The target is bacterial 6,7-dimethyl-8-ribityllumazine synthase.

Target sequence: MQVHEILGEPTGGGRRVGVVVASFNRVITDGLLAGALEALEAAGTEQVTVVRVPGSLEVPLAARRLAQTGYDAVVAIGAVIKGETDHYEHVGSQSIAGIASVSLSSGVPVGNAILTVTEFEHARDRSLPGPANKGLEAAKAVLAMVDALEKIG

Starting minibinder sequence: GNSDRERALRLATEARRLMVEYKRTGDKRLAERAKAIIEELKALKERNPSSPMFNKLYVEYLMEAVEKGSTLHIIKILQFMIEEVRKPQ

Co-folded model of the target and the binder:
Amino acid sequence: MQVHEILGEPTGGGRRVGVVVASFNRVITDGLLAGALEALEAAGTEQVTVVRVPGSLEVPLAARRLAQTGYDAVVAIGAVIKGETDHYEHVGSQSIAGIASVSLSSGVPVGNAILTVTEFEHARDRSLPGPANKGLEAAKAVLAMVDALEKIG
Amino acid sequence: GNSDRERALRLATEARRLMVEYKRTGDKRLAERAKAIIEELKALKERNPSSPMFNKLYVEYLMEAVEKGSTLHIIKILQFMIEEVRKPQ
Repeated sequence: MQVHEILGEPTGGGRRVGVVVASFNRVITDGLLAGALEALEAAGTEQVTVVRVPGSLEVPLAARRLAQTGYDAVVAIGAVIKGETDHYEHVGSQSIAGIASVSLSSGVPVGNAILTVTEFEHARDRSLPGPANKGLEAAKAVLAMVDALEKIG
Repeated sequence: GNSDRERALRLATEARRLMVEYKRTGDKRLAERAKAIIEELKALKERNPSSPMFNKLYVEYLMEAVEKGSTLHIIKILQFMIEEVRKPQ
């Protein structure tokens, strides 16, 4: 039995990447955006388009339009933090399910940087500069997926 | 008071302007001047420990971004501060 391994590299050369960022919890989502942009720049990404939307529930529709427009990848950014209402889990899960649906139906990788957390400090820790920044992780992941999909053929 | 609110607005605005210019030019003197202004923002927040407005500025988050050296994070946090200070109190 011969095993062939495909590993996607997170390179951005020649790639056009869309980034959808929710405005709700803006200090967190702008930190995630900064991390994503830093990763995309370091990868040599040719073009990045940032689309701002009101909240995490609006992210999937904008991601779908970017995928349909011919972007090679999309990074989806949001922050859902438990508040005085108990529906935050539904907002998080439906937003994430929505972007997964976009990726599968379009064939365009959509990176998940929609945080669903119970504490502001957890969101802060994932939005500060560094390797734990979820926006950075999602951007690297989506570029790796573009490369892997090309290698699959 | 109003004078501390206005001073916070002036400090955040000038620090953001310097960091944006630093990002464009690479002139490290601009970043050092911006960092000095950010220390003044920290001191101003510490002078106002009971202020709801100052508590909403997330100065500690800004200080972490400065420590980690991310120009883009610093710029975005300062823009958030400017907008927050401008809101009616």

All structures and effects on binding described here are computed, and none has been tested by experiment.

If E83D is engineered into the starting binder, the target is predicted to find it a far tighter partner. Both acids, on binder helix 5, form a salt bridge with target R26, but aspartate is one methylene shorter. The shorter link may seat the helix better: binder F80 now touches R26 too, and binder H73 gains a hydrogen bond to target N133, although binder K76 loses contact with target D30. This candidate becomes the running best.

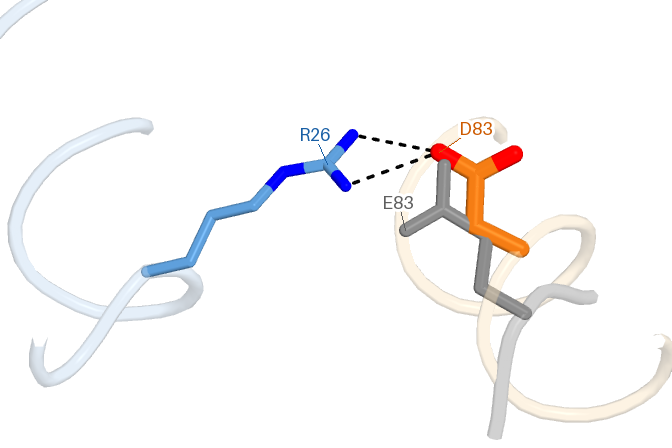
E83D beside target R26, with the old side chain in gray, the new one in orange and the target in blue. Here and below, any dashes link polar atoms that lie close in one sampled model; some don't hold up in repeat predictions, and the text doesn't count them.

Carrying S70Y, the binder is expected to be far weaker than the running best. The serine, in a binder loop, donates a hydrogen bond to target E38 and rests against P129. Tyrosine may be too bulky here, but the candidate cannot be placed reliably on the target, so the cause is uncertain. S70 stays.

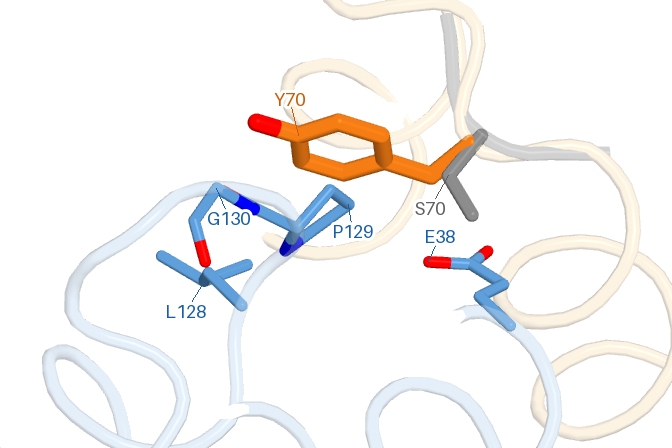
S70Y laid onto the earlier pose, near target E38, L128, P129 and G130.

When introduced into the running best, Y58R greatly impairs predicted binding. This loop tyrosine lies against target V27 and F120, and with arginine no dependable binding mode emerges. A flexible, charged side chain is probably a poor substitute for a ring on this nonpolar patch, and Y58 is kept.

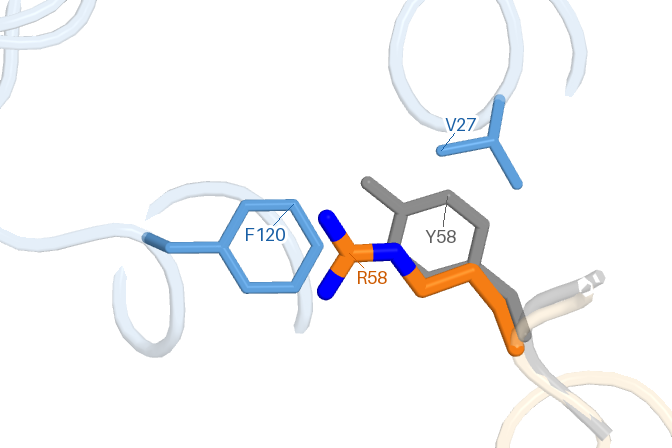
Y58R with target V27 and F120.

With A65E, modeled binding goes down sharply. The alanine, on binder helix 4, touches target P129, whereas the glutamate candidate has no well-defined position on the target. A site suited to a methyl group may tolerate neither the length nor the charge of glutamate. The swap is dropped.

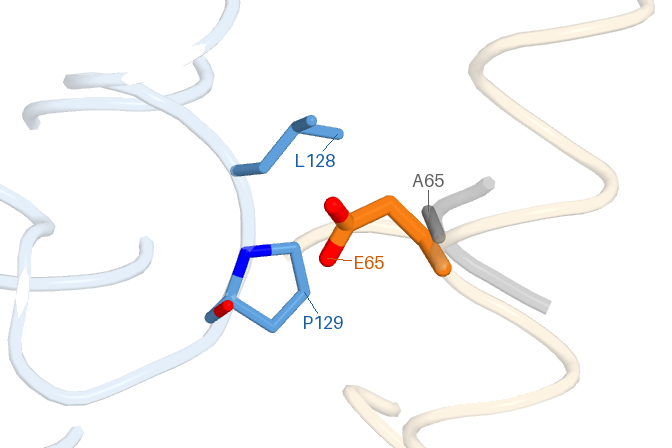
A65E laid onto the earlier pose, near target L128 and P129.

If A65K is made instead, the target is expected to find the binder a far looser partner than the running best. Again the alanine's contact with target P129 gives way to an uncertain complex. Since long side chains of either charge fail, size is the likelier problem, and A65 remains.

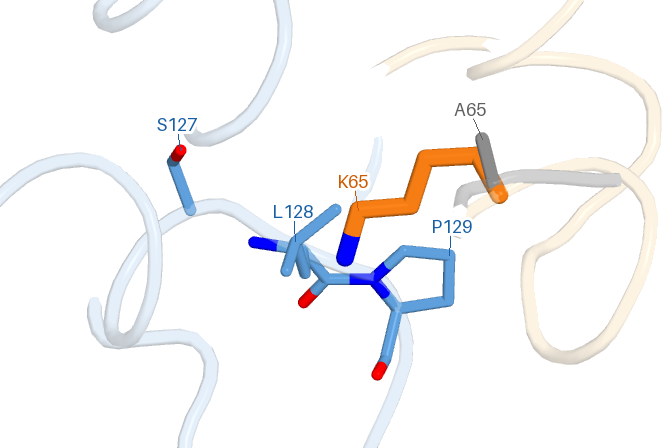
A65K laid onto the earlier pose, near target S127, L128 and P129.

Carrying K68E, the binder is predicted to be much weaker than the running best. The lysine, also on helix 4, leans on target L128 and P129. Glutamate offers less hydrocarbon and reverses the charge, and either change could matter, but the model gives no trustworthy arrangement from which to judge. K68 is retained.

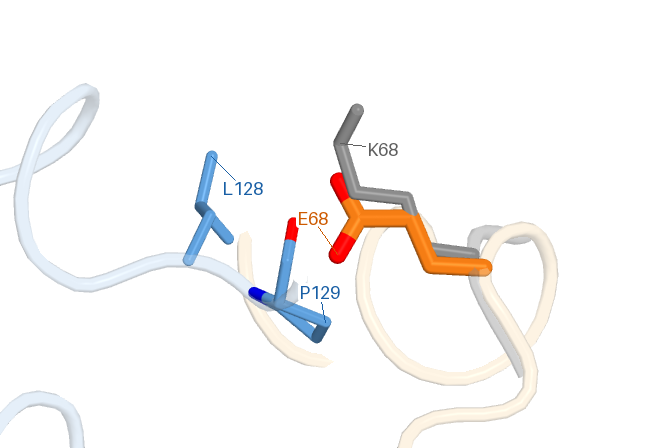
K68E laid onto the earlier pose, near target L128 and P129.

Introducing D83Q severely impairs computed binding. Neutral glutamine cannot reproduce the aspartate's salt bridge to target R26, and the candidate no longer docks convincingly. Together with the glutamate result, this suggests that the position needs both a negative charge and a short reach. D83 stays.

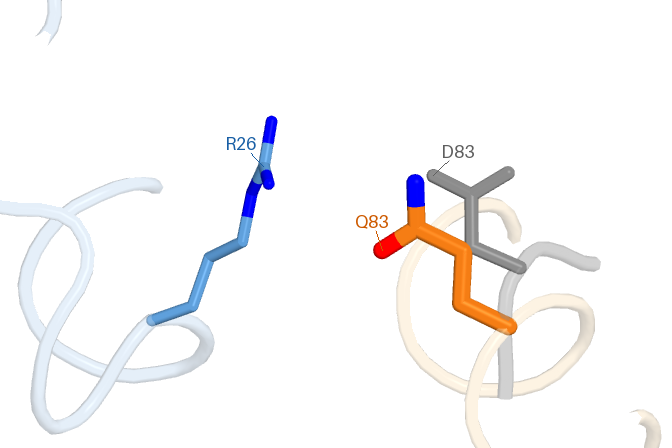
D83Q beside target R26.

With I77Y, predicted binding goes up by a large margin. The isoleucine, on binder helix 5, makes no consistent contact with the target, while tyrosine reaches target V27 and G31. Glycine leaves an open spot on a helix surface, which a flat ring is well shaped to cover. That gain apparently outweighs the loss of hydrogen bonding between binder Y61 and target S127, and of a salt bridge between binder E64 and target R124. The running best now carries E83D/I77Y.

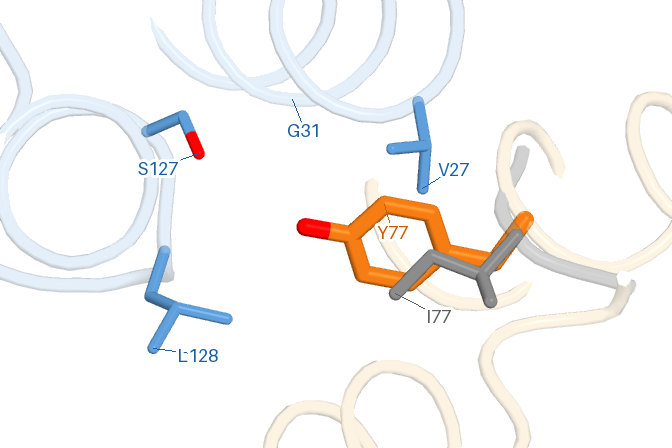
I77Y with target V27, G31, S127 and L128.

If H73A is engineered into this binder, the target is predicted to hold it far more loosely. The histidine, on helix 5, hydrogen-bonds to target N133 and to the backbone of G31 and S127, while nestling among G31, A34, L128 and P129. It thus bridges two separate stretches of the target chain. Alanine keeps none of these contacts reliably, and binder L72 also loses touch with target A34. H73 appears to be an anchor and is kept.

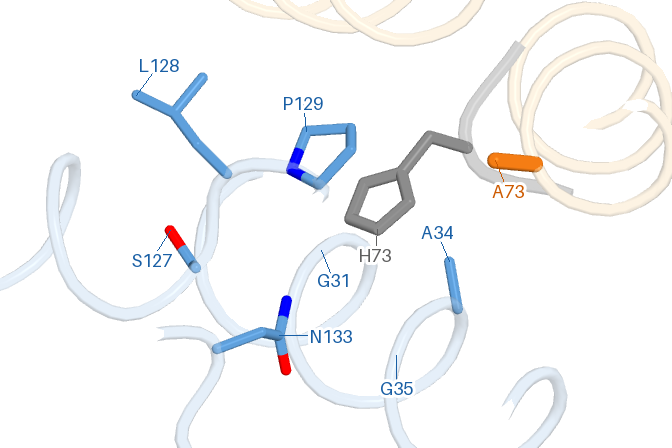
H73A with target G31, A34, G35, S127, L128, P129 and N133.

Carrying K68M, the binder is expected to be weaker than the running best. Lysine and methionine both touch target P129, so the contacts do not explain the decline. The site may prefer a side chain with a polar end. Lysine stays.

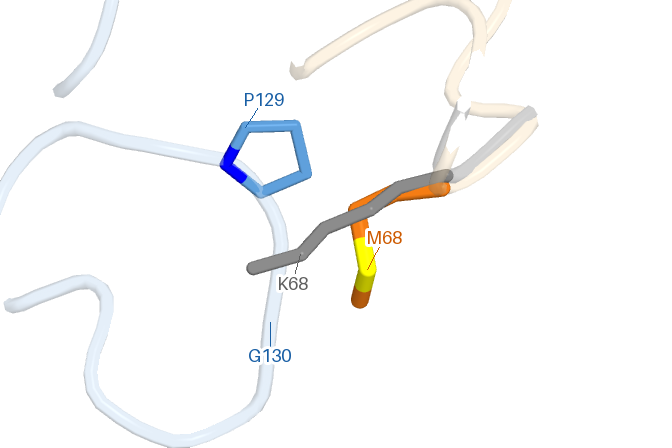
K68M near target P129 and G130.

When introduced into the running best, K76I improves modeled binding. The lysine, on binder helix 5, touches target L33 but brings its positive charge close to target R52. Isoleucine removes that likely repulsion and sets a branched, nonpolar side chain against target D30, L33 and A34. Binder L72 gives up its contact with A34, and binder H73 its hydrogen bond to target N133, apparently at an acceptable cost. The running best becomes E83D/I77Y/K76I.

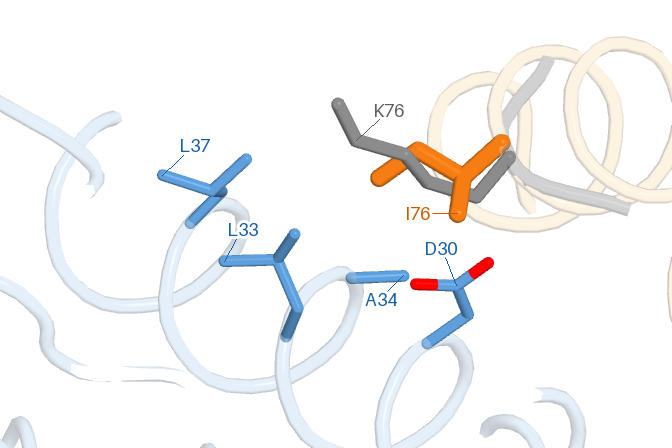
K76I with target D30, L33, A34 and L37.

With Y58E, computed binding goes down. Glutamate still meets target V27 but lacks the tyrosine's contact with F120, and a new contact between binder Y61 and target I28 does not compensate. Both charged replacements have now fared worse, which points to the value of a ring on this patch. Y58 remains.

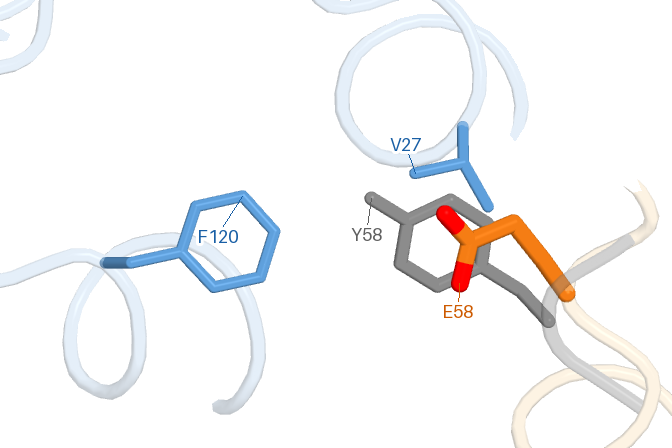
Y58E with target V27 and F120.

If Y61E is built into the running best, the target is expected to find it a much looser partner. The tyrosine, on binder helix 4, lies against target V27, R124 and L128. Glutamate keeps these neighbors and even adds a salt bridge to R124, yet binder Y58 loses target F120 and binder Y77 loses target V27. The ring probably supports a cluster of aromatic side chains that an ion pair cannot hold in place. The swap is set aside.

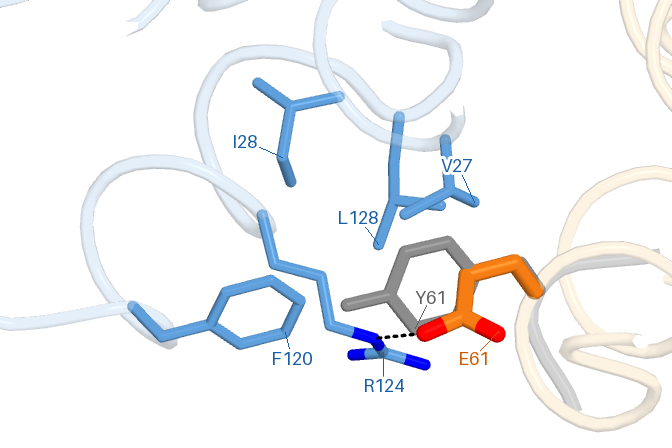
Y61E with target V27, I28, F120, R124 and L128.

Carrying L72F, the binder is predicted to be little different from the running best. The leucine, on helix 5, touches target L37 and E38, and phenylalanine extends that footprint to A34 and E41. There seems to be room for a ring but little reward, perhaps because the surface is partly charged. L72 stays.

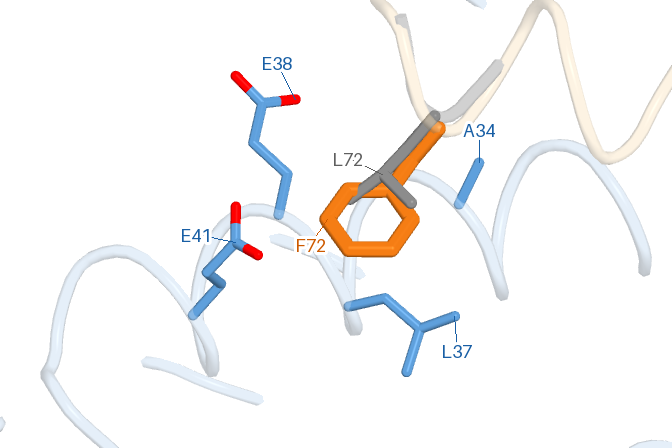
L72F with target A34, L37, E38 and E41.

Introducing H73F greatly impairs predicted binding. Phenylalanine touches target A34, G35 and P129, but it lacks the ring nitrogens with which histidine hydrogen-bonds to the backbone of target G31 and S127. The binder shifts, and its K23 loses a salt bridge to target E41. Binder Y58 trades target F120 for R124, while binder Y61 leaves R124 for target G31 and a hydrogen bond to S127. As neither alanine nor another aromatic ring serves, histidine's polar contacts are probably what set the binder's position. H73 is retained.

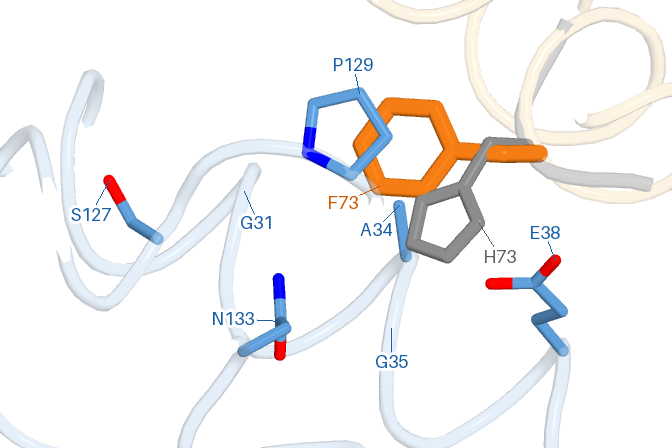
H73F with the earlier binder laid onto the candidate's pose, near target G31, A34, G35, S127 and P129.

With Y61F, modeled binding stays about where it was. Phenylalanine preserves the contacts with target V27, R124 and L128 and also reaches I28 and F120. Set beside Y61E, this suggests that the ring does the work and the hydroxyl is dispensable. The running best keeps Y61.

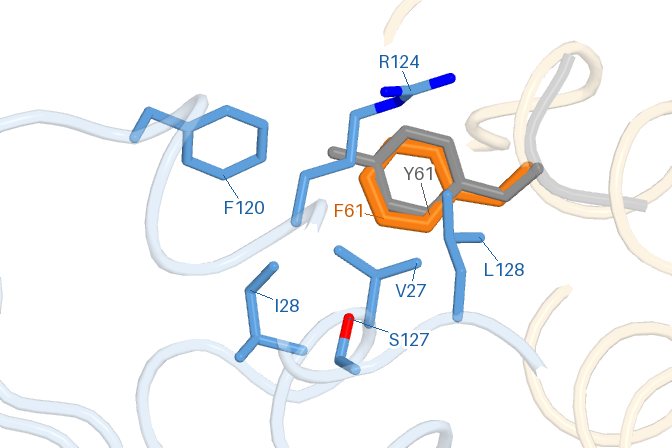
Y61F with target V27, I28, F120, R124, S127 and L128.

If K68S is engineered into the running best, the target is predicted to find it an essentially unchanged partner. Serine touches target P129 as lysine does, so neither length nor positive charge seems necessary. A polar, nonacidic side chain would fit all the results here, although glutamate and methionine were tried in earlier versions of the binder. The swap is not carried forward.

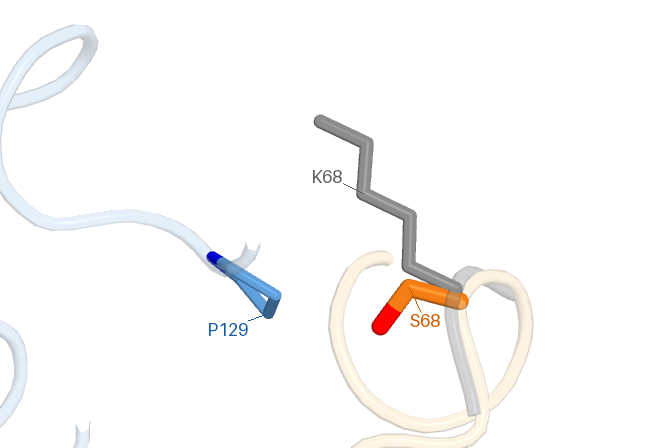
K68S beside target P129.

The best design overall carries K76I/I77Y/E83D. Its interface is modeled with confidence, and it is predicted to bind far better than the starting binder.

Final sequence: GNSDRERALRLATEARRLMVEYKRTGDKRLAERAKAIIEELKALKERNPSSPMFNKLYVEYLMEAVEKGSTLHIIIYLQFMIDEVRKPQ

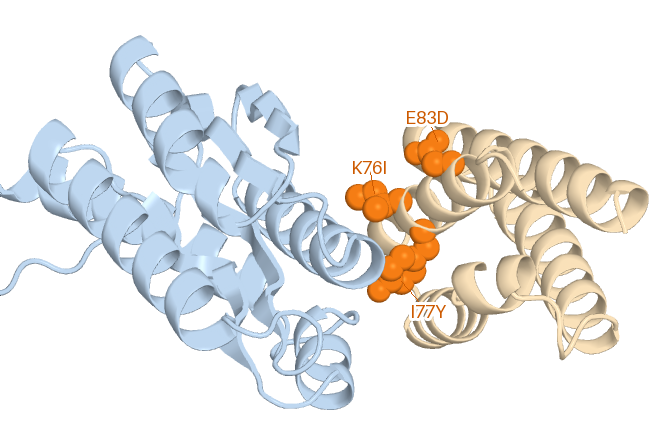
The final complex, with the target in pale blue, the binder in pale orange and the side chains changed by K76I/I77Y/E83D as orange spheres.

The predictions favor a binder that spans the target's helical surface from R26 to E41 and the neighboring stretch from F120 to P129. Histidine at binder position 73 links the two through hydrogen bonds to the backbone of target G31 and S127. Aromatic rings at binder positions 58, 61 and 77, accompanied by F80, gather around target V27, with tyrosine and phenylalanine about equal at 61. Binder position 83 favors a short acid, aspartate, facing target R26, and position 76 favors nonpolar isoleucine against target L33 and A34. Near target P129, binder positions 65 and 70 do best with their small alanine and serine. There is more latitude at binder position 68, which accepts lysine or serine, and at 72, which accepts leucine or phenylalanine.

On the binder, the predictions disfavor charged replacements for the rings at 58 and 61, bulk at 65 or 70, glutamate or methionine at 68, and loss of the hydrogen bonding at 73. They also weigh against a positive charge at 76, close to target R52, and against a longer or neutral side chain at 83.